# An antibody Fv against FliS, side chain by side chain

Our target is the flagellar export chaperone FliS from an unclassified Desulfotomaculum: MVKEQITSYAQNKVTTAPPEKLVLMLYEEALNFIAQAKQALEAGNLAKTNYFLGCSQKILNELRASLNFEAGEIAFNLERIYEYLNFRLMQANVKKDAKVLTEVVELLTEIKGAWAKSACKLSS

Our starting binder is this antibody Fv: VH: DVQLQQSGAELVRPGASVKLSCKASGYTFTDYKLHWVKQTPVHGLEWIGAIKPRNGYTAYSQKFKGKATKTADKSSSTAYMELRSLTSEDSAVYYCTIDIILIIPNAYWGQGTLVTVSS VL: DIVMTQSPKSMSMSVGERVTLSCKASENVYSMPSWYQQKPEQSPKLLIYGASNRYTGVPDRFTGSGSATDFTLTLSSVQAEDLADYYCGQGFTLPVTFGAGTKLELK

Predicted structure:
């Protein structure tokens, strides 16, 4: 359902939203920071864990701040998802829980795939 | 103390419209999304839609598009919902409710407004 | 729309019993679902958010658990004031959807 809404959101050419390519780069950057945080956590480096999770949260805040709510339901859905991801990253950091990070990666990857599918269609 | 004070019960005729209000206090009105929820014995709790009071952006359940219109008045800290072309199926208790932090949904609820559409 | 299926529809119990309520989502809702209590002639009250986090003022006899599609609300020792309807809900994606509820009654 959300994946279908992302395609429609991107294809409707809403002018106040950032380009799909920028959104994809932000997702990739967030995922990269989470991967680095997970490695740091496995190595027992809590300072690096905290730093990289904080970087990922800043990216989620940028994604949330860039939403165009004139698009209606999909912008509200994405807002809820970004806020959930921020909450779960905070919980993972406090609890030092790698399983929560895996859940965050799963959700971010799923949504990134929907953006990538939309970007591919536009470039053809 | 967060409070959502809803307008009083409405008895209306089929085909008419009604405008319900939800006055917020105890928090900064523009900080939280406000939702409207319908409750009937048959269908239970049904989400109608949400509004962001700061800018008026809305989302509606597909079922309620064309039926409900939501607005917010920042100066009075009051959200409104107009229901139009009323039928007996619109008879329900209608709640307003807010999310506190974005992850804590429906943390405070108004007392509900009973709408009765006479058949 | 994500369907939230609650079971049982109702149950009768004695004070002090342990009760477990079920809520199943038709799609993965991660750990987003919330639980609500509604007493007769009152509005719903948030009990649990994020599947397992008790909201402010909620007694510790209420425990939420689960993830993905299967969620439970457990009352470790039911009190008389816990007699109510209980709903689960999700706002992971719009529209927000609620279960049909579980009614708890005294024997």
């Amino acid at each position: 359902m959300v994946k279908e809404q992302i395609t429609s959101y991107a294809q409707n050419k809403v002018t106040t939203a950032p380009p799909e390519k920028l959104v994809l780069m932000l997702y990739e950057e967030a995922l990269n920071f989470i991967a680095q945080a997970k490695q740091a956590l496995e190595a027992g480096n809590l300072a690096k864990t905290n730093y990289f999770l904080g970087c990922s949260q800043k990216i989620l805040n940028e994604l949330r701040a860039s939403l165009n709510f004139e698009a209606g339901e999909i912008a509200f859905n994405l807002e809820r998802i970004y806020e959930y991801l921020n909450f779960r990253l905070m919980q993972a950091n406090v609890k030092k829980d790698a399983k929560v990070l895996t859940e965050v990666v799963e959700l971010l990857t799923e949504i990134k795939g929907a953006w990538a599918k939309s970007a591919c269609k536009l470039s053809s | 103390d967060v409070q959502l004070q809803q307008s009083g019960a409405e008895l209306v005729r089929p085909g008419a419209s009604v405008k319900l209000s939800c006055k917020a206090s105890g928090y900064t009105f523009t900080d939280y999304k406000l939702h409207w929820v319908k409750q009937t014995p048959v269908h239970g709790l049904e989400w109608i839609g949400a509004i962001k009071p700061r800018n008026g952006y809305t989302a509606y359940s597909q079922k309620f598009k064309g039926k409900a219109t939501k607005t917010a008045d920042k100066s009075s800290s009051t959200a409104y919902m107009e229901l139009r072309s009323l039928t007996s199926e619109d008879s329900a208790v209608y709640y307003c409710t807010i999310d506190i932090i974005l992850i804590i949904p429906n943390a405070y609820w108004g007392q509900g407004t009973l709408v009765t559409v006479s058949s | 729309d994500i369907v939230m299926t609650q079971s049982p529809k109702s149950m009768s119990m004695s004070v002090g019993e342990r009760v477990t309520l079920s809520c199943k989502a038709s799609e993965n809702v991660y750990s987003m679902p919330s639980w609500y209590q509604q007493k007769p002639e009152q509005s719903p009250k948030l009990l649990i958010y994020g599947a397992s986090n008790r909201y402010t003022g909620v007694p510790d006899r209420f425990t939420g658990s689960g993830s993905a599609t299967d969620f439970t609300l457990t009352l470790s020792s039911v009190q008389a004031e816990d007699l109510a309807d209980y709903y689960c809900g999700q706002g992971f994606t719009l529209p927000v959807t609620f279960g049909a509820g579980t009614k708890l009654e005294l024997k």

The site is mostly helical. It runs from the target's Phe69 and Phe76, through charged Glu79, Arg80 and Glu83, to Tyr84 and Phe87, with Glu103, Leu107 and Glu110 alongside. I label binder residues heavy-chain or light-chain, and the residues they contact belong to the target. Numbering is sequential along each chain.

Every structure and outcome here is a computer's prediction of the interface, and none is a laboratory measurement. Each candidate is made from the running best and compared with it.

## The heavy-chain loops

We begin with heavy-chain p.Tyr57Arg, in CDR-H2, where the tyrosine lies against Phe69 and Glu70. With this mutation, the binder is predicted to bind far less tightly. No reliable pose emerges, so I can only suggest that arginine is a poor substitute for a ring beside Phe69.

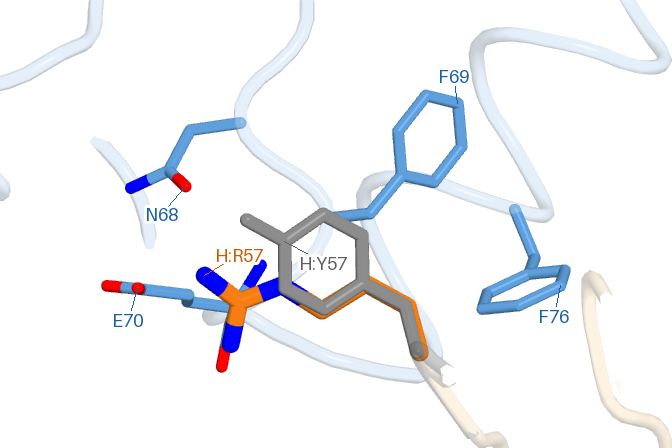
Heavy-chain p.Tyr57Arg laid onto the earlier pose near Phe69, Glu70 and Phe76, with the old side chain gray, the new one orange and target residues blue. Here and below, any dashes link polar atoms that lie close in one sampled model; some don't hold up in repeat predictions, and the text doesn't count them.

Next is heavy-chain p.Lys33Tyr, in CDR-H1. The lysine touches Phe76 and forms a salt bridge with Glu79, but sits near the like charge of Arg80. Predicted affinity improves, and this becomes the running best. The tyrosine rests on Phe76 and Glu79 and hydrogen-bonds to the latter, probably keeping a polar link while removing the repulsion.

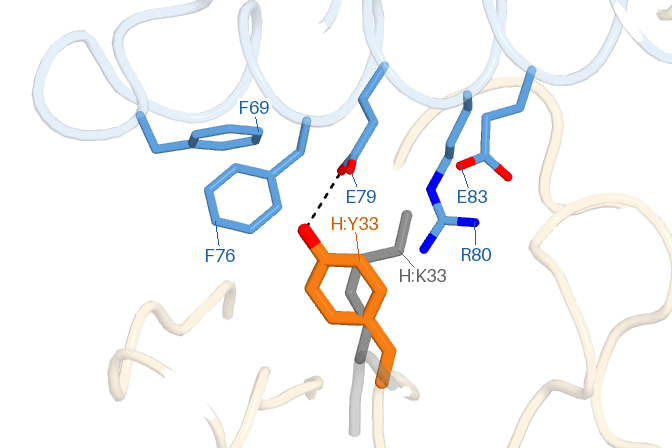
Heavy-chain p.Lys33Tyr with Phe76, Glu79 and Arg80.

Heavy-chain p.Ile104Leu changes a CDR-H3 residue with no steady target contact. Relative to the running best, modelled binding deteriorates sharply. Leucine makes no steady contact either, while heavy-chain Leu102 loses a backbone hydrogen bond to Glu83. Isoleucine's branching may help shape the loop.

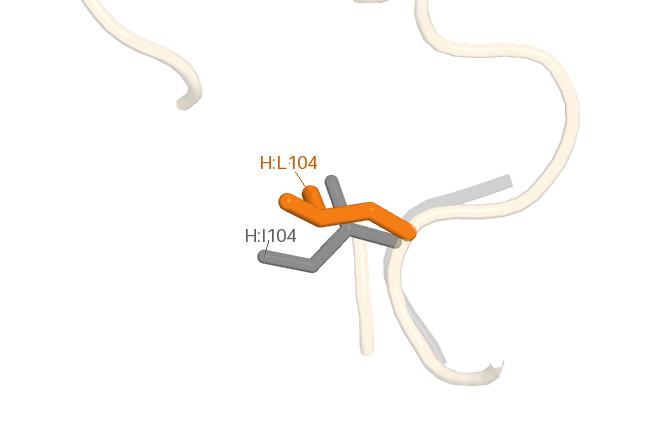
Heavy-chain p.Ile104Leu, with no target residue close enough to draw.

## The flanks, from Phe69 to Glu110

Light-chain p.Met32Leu, in CDR-L1, replaces a methionine that leans on Tyr84. The thing to know is that it greatly weakens the predicted interaction. Leucine still touches Tyr84, and the contacts do not explain the loss.

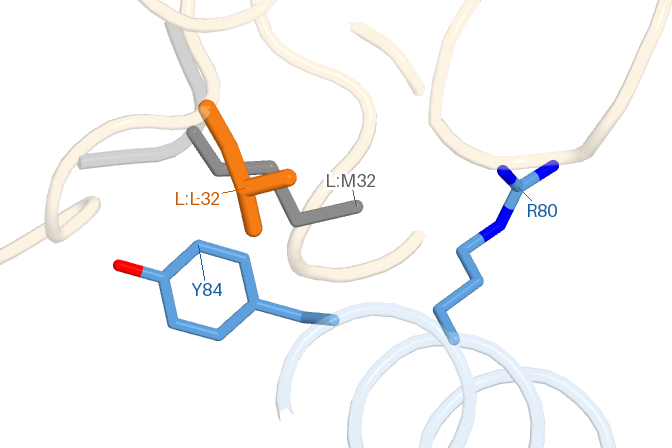
Light-chain p.Met32Leu with Arg80 and Tyr84.

We return to heavy-chain p.Tyr57Arg, now with heavy-chain Tyr33 in place and the old ring touching Phe69. It leaves the binder's computed hold looser. Arginine reaches both Phe69 and Phe76, but a flexible, charged chain presumably suits that aromatic surface less well.

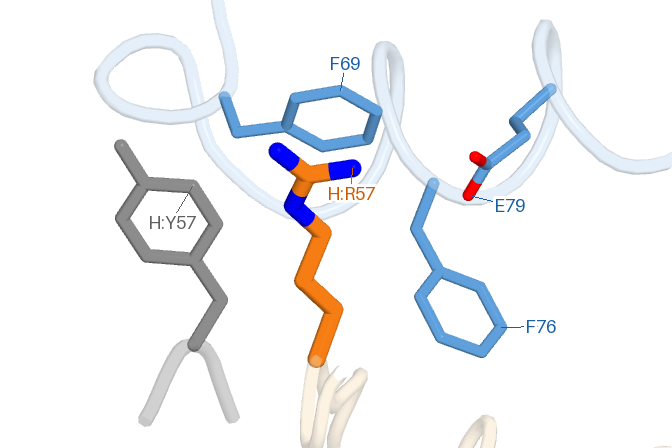
Heavy-chain p.Tyr57Arg with Phe69, Phe76 and Glu79.

Light-chain p.Asn53Tyr, in CDR-L2, alters a residue that just grazes Phe87 and Gln91. With it, the binder is expected to bind about as tightly, so the running best stands. Tyrosine settles against both and hydrogen-bonds to Gln91. Added contact at this edge apparently buys little.

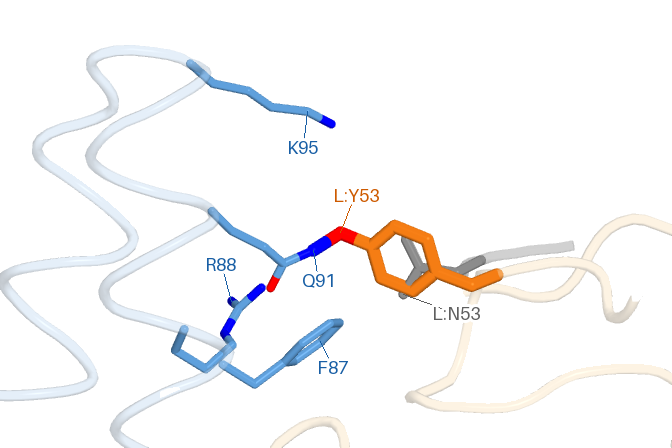
Light-chain p.Asn53Tyr with Phe87 and Gln91.

Now take light-chain p.Tyr30Gly. This CDR-L1 tyrosine meets Tyr84, Glu103 and Leu107 and hydrogen-bonds to Glu110. Predicted affinity declines steeply, and the model finds no convincing pose. Glycine has no side chain to offer, so the binder likely loses an anchor.

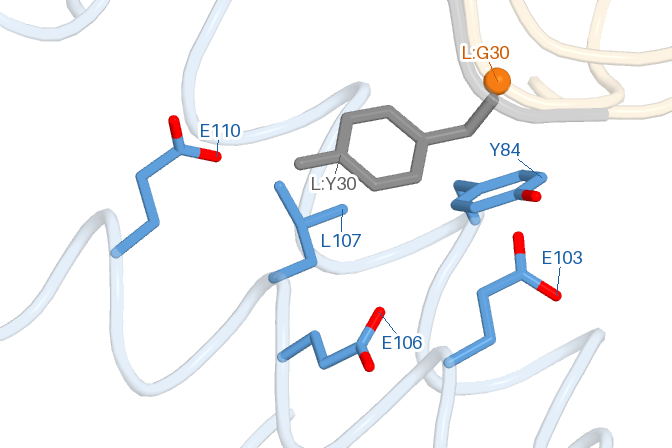
Light-chain p.Tyr30Gly with Tyr84, Glu103, Leu107 and Glu110.

## Around the central helix

Heavy-chain p.Leu102Arg targets a CDR-H3 leucine that lies along Glu79, Arg80 and Glu83, with a backbone hydrogen bond to Glu83. Modelled binding deteriorates badly. The arginine holds no steady contact. Despite the nearby acids, a positive charge may be unwelcome so close to Arg80.

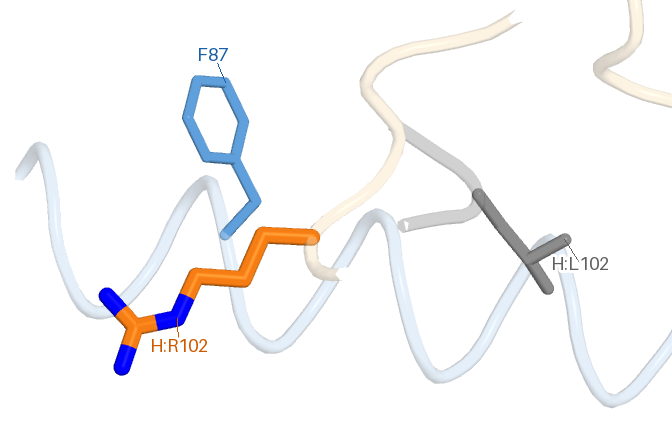
Heavy-chain p.Leu102Arg near Phe87, with the old binder laid onto the new pose.

Light-chain p.Leu94Phe is in CDR-L3, where leucine touches Glu73, Phe76 and Arg80 and its backbone hydrogen-bonds to Asn77. This mutation leaves the predicted interaction essentially alone, and we keep the leucine. Phenylalanine makes the same contacts while others shift elsewhere, suggesting that either hydrophobic side chain will serve.

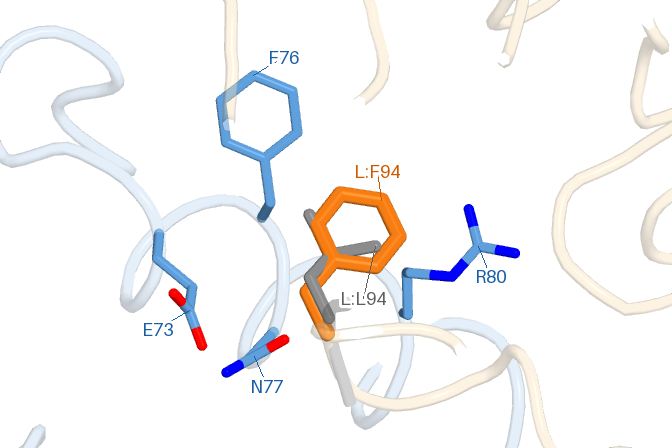
Light-chain p.Leu94Phe with Glu73, Phe76, Asn77 and Arg80.

Light-chain p.Tyr30Asp revisits the ring that spans Tyr84, Glu103, Leu107 and Glu110. It leaves the computed hold far looser, without a dependable pose. As with glycine, losing the ring is the likely cause, and aspartate would also bring negative charge toward the glutamates.

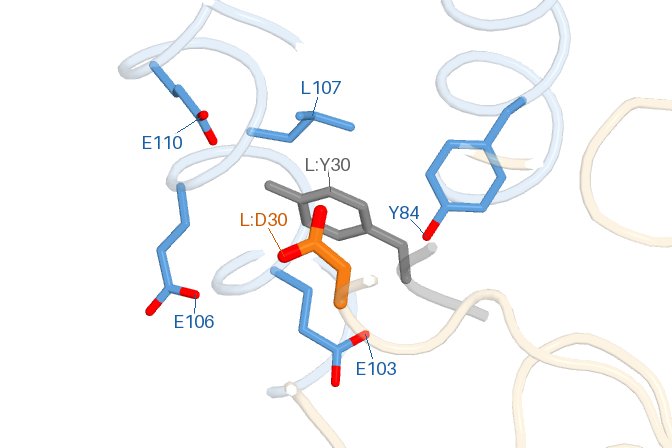
Light-chain p.Tyr30Asp with Tyr84, Glu103, Leu107 and Glu110.

The next candidate combines heavy-chain p.Ile103Phe + light-chain p.Gly91Asp + light-chain p.Thr93Tyr. The isoleucine sits on Tyr84 and Phe87, the glycine brushes Arg80, and the threonine meets Val2 and Asn77. With these mutations, the binder is predicted to bind much less tightly, and cannot be placed with confidence. All three add bulk, so crowding is plausible, but we cannot single out one.

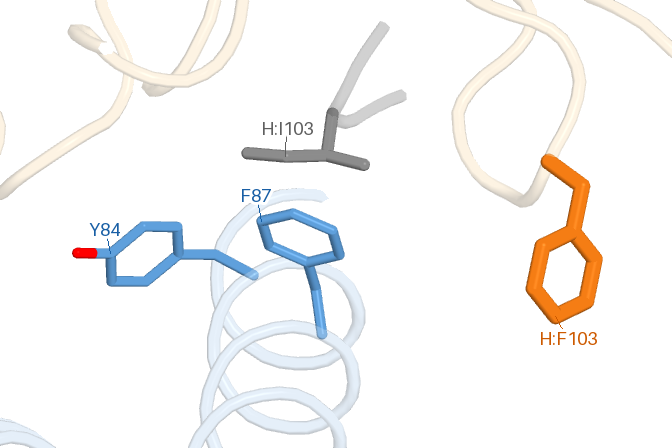
Heavy-chain p.Ile103Phe with Tyr84 and Phe87, the variant laid onto the earlier pose.

Another combination is heavy-chain p.Lys52Val + heavy-chain p.Ile101Tyr + light-chain p.Val96Leu. Here the lysine and the light-chain valine have no steady contacts, and the isoleucine only skims Glu83. Predicted affinity rises, giving us a new running best.

Heavy-chain Val52 now meets Phe76, heavy-chain Tyr101 stretches across Glu79, Arg80 and Glu83, and light-chain Leu96 just reaches Arg80. Fuller coverage of the helix probably helps, although the credit belongs to the set.

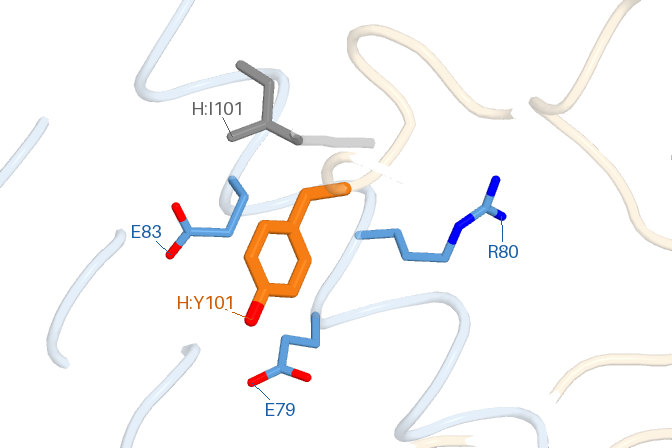
Heavy-chain p.Ile101Tyr with Glu79, Arg80 and Glu83, the old binder laid onto the new pose.

## The aromatic patches and their charged neighbours

On this background we see heavy-chain p.Tyr57Arg again. The tyrosine now covers Phe69, Gly72 and Phe76 and hydrogen-bonds to the backbone of Glu73. Modelled binding falls a long way. Arginine keeps both phenylalanines and forms a salt bridge with Glu70, but gives up Gly72 and the hydrogen bond. Across three backgrounds, then, the ring seems worth more than the charge.

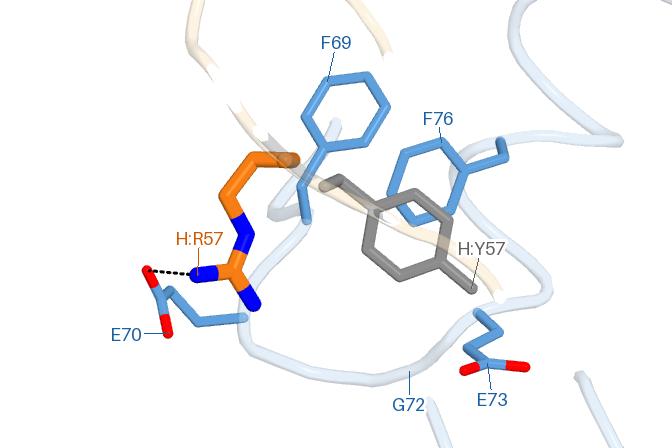
Heavy-chain p.Tyr57Arg with Phe69, Glu70, Gly72, Glu73 and Phe76.

Now consider heavy-chain p.Leu34Ile + heavy-chain p.Ile104Leu + light-chain p.Ser31Lys. Neither heavy-chain residue steadily touches the target, while the serine hydrogen-bonds to Glu103 through backbone and side chain. Together, the mutations weaken the predicted interaction. Lysine trades those bonds for a salt bridge with Glu103, and the other two still make no steady contact. Heavy-chain p.Ile104Leu was costly alone, so it is a suspect, but this candidate cannot separate the effects.

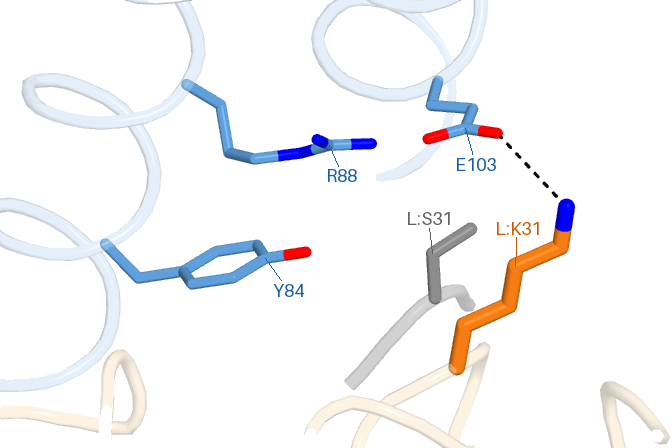
Light-chain p.Ser31Lys with Tyr84, Arg88 and Glu103.

Heavy-chain p.Ile103Ser changes the isoleucine resting on Tyr84 and Phe87. It leaves the computed hold much looser. Serine retains only Phe87, and is probably too small and polar to cover this aromatic pair.

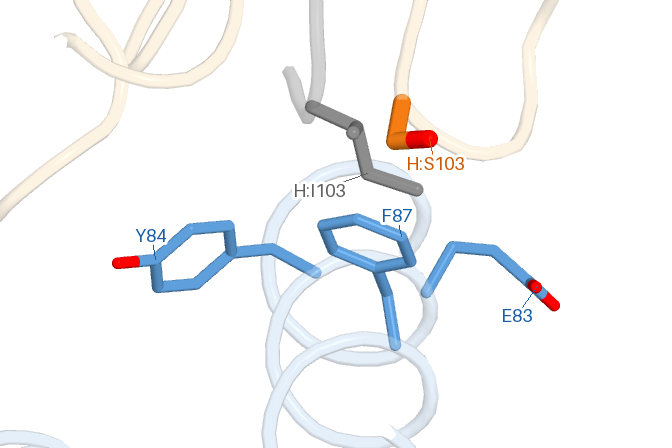
Heavy-chain p.Ile103Ser with Glu83, Tyr84 and Phe87.

Heavy-chain p.Leu102Arg comes back, with the leucine now nestled against Arg80, Ile81 and Tyr84. With it, the binder is predicted to bind far less tightly. Arginine instead lies by Glu79 and Glu83 and forms a salt bridge with Glu79, while heavy-chain Arg54 loses its own bridge to that residue. Both attempts suggest that leucine's uncharged packing beside Arg80 is hard to replace with a charge.

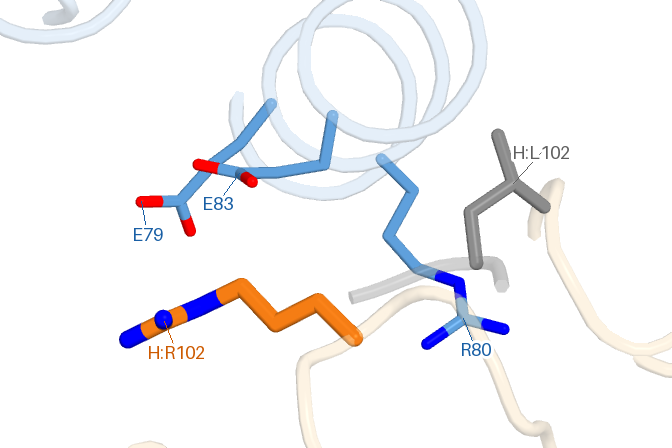
Heavy-chain p.Leu102Arg with Glu79, Arg80 and Glu83, the old binder laid onto the new pose.

Heavy-chain p.Asp99Glu lengthens the CDR-H3 acid that forms a salt bridge with Arg80. Predicted affinity improves, and we carry the mutation forward. Glutamate keeps the bridge and also lies against Arg80, so its extra methylene probably allows a closer fit. Elsewhere, light-chain Thr93 picks up Met1.

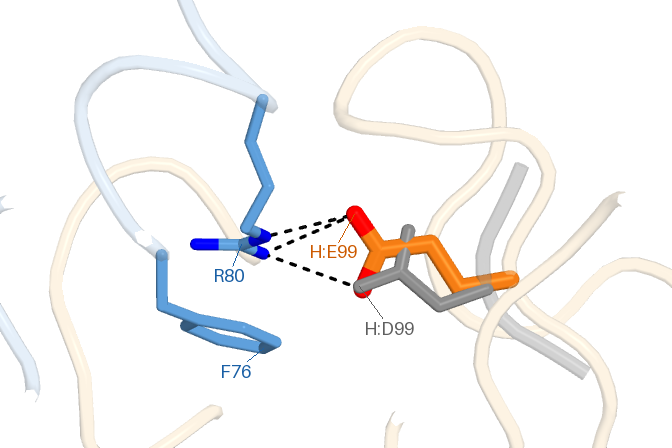
Heavy-chain p.Asp99Glu with Phe76 and Arg80.

## What this surface asks of a binder

That candidate is the best overall, with a confidently modelled interface and predicted binding far better than at the start. It carries heavy-chain p.Lys33Tyr + p.Lys52Val + p.Asp99Glu + p.Ile101Tyr, together with light-chain p.Val96Leu.

Here is its sequence: VH: DVQLQQSGAELVRPGASVKLSCKASGYTFTDYYLHWVKQTPVHGLEWIGAIVPRNGYTAYSQKFKGKATKTADKSSSTAYMELRSLTSEDSAVYYCTIEIYLIIPNAYWGQGTLVTVSS VL: DIVMTQSPKSMSMSVGERVTLSCKASENVYSMPSWYQQKPEQSPKLLIYGASNRYTGVPDRFTGSGSATDFTLTLSSVQAEDLADYYCGQGFTLPLTFGAGTKLELK

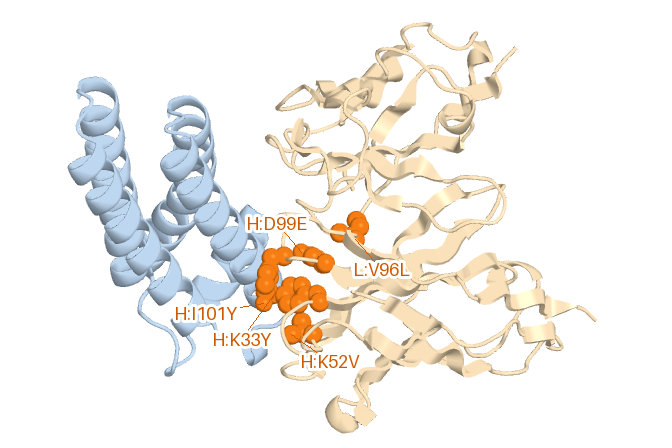
The whole final complex, with the target pale blue, the binder pale orange and side chains that differ from the start as orange spheres.

The predictions favor surrounding the target's Arg80 with uncharged side chains and one acid long enough to lie against it: tyrosine at heavy-chain 33, leucine at heavy-chain 102 and glutamate at heavy-chain 99. Heavy-chain Tyr101 and Val52 extend the coverage toward Glu83 and Phe76, though they were only tested as part of a set.

On the flanks, the predictions favor tyrosine at heavy-chain 57, over Phe69 and Phe76, and at light-chain 30, by Leu107 and Glu110. Tyr84 and Phe87 suit heavy-chain Ile103, with light-chain Met32 also against Tyr84. Light-chain 53 and 94 tolerate an aromatic replacement without a clear gain.

They disfavor positive charge near Arg80, small or charged replacements for the flanking tyrosines, and trading snug packing for a salt bridge. Even swaps that look conservative, such as leucine at light-chain 32 or heavy-chain 104, are best avoided here, since each carries a large predicted cost.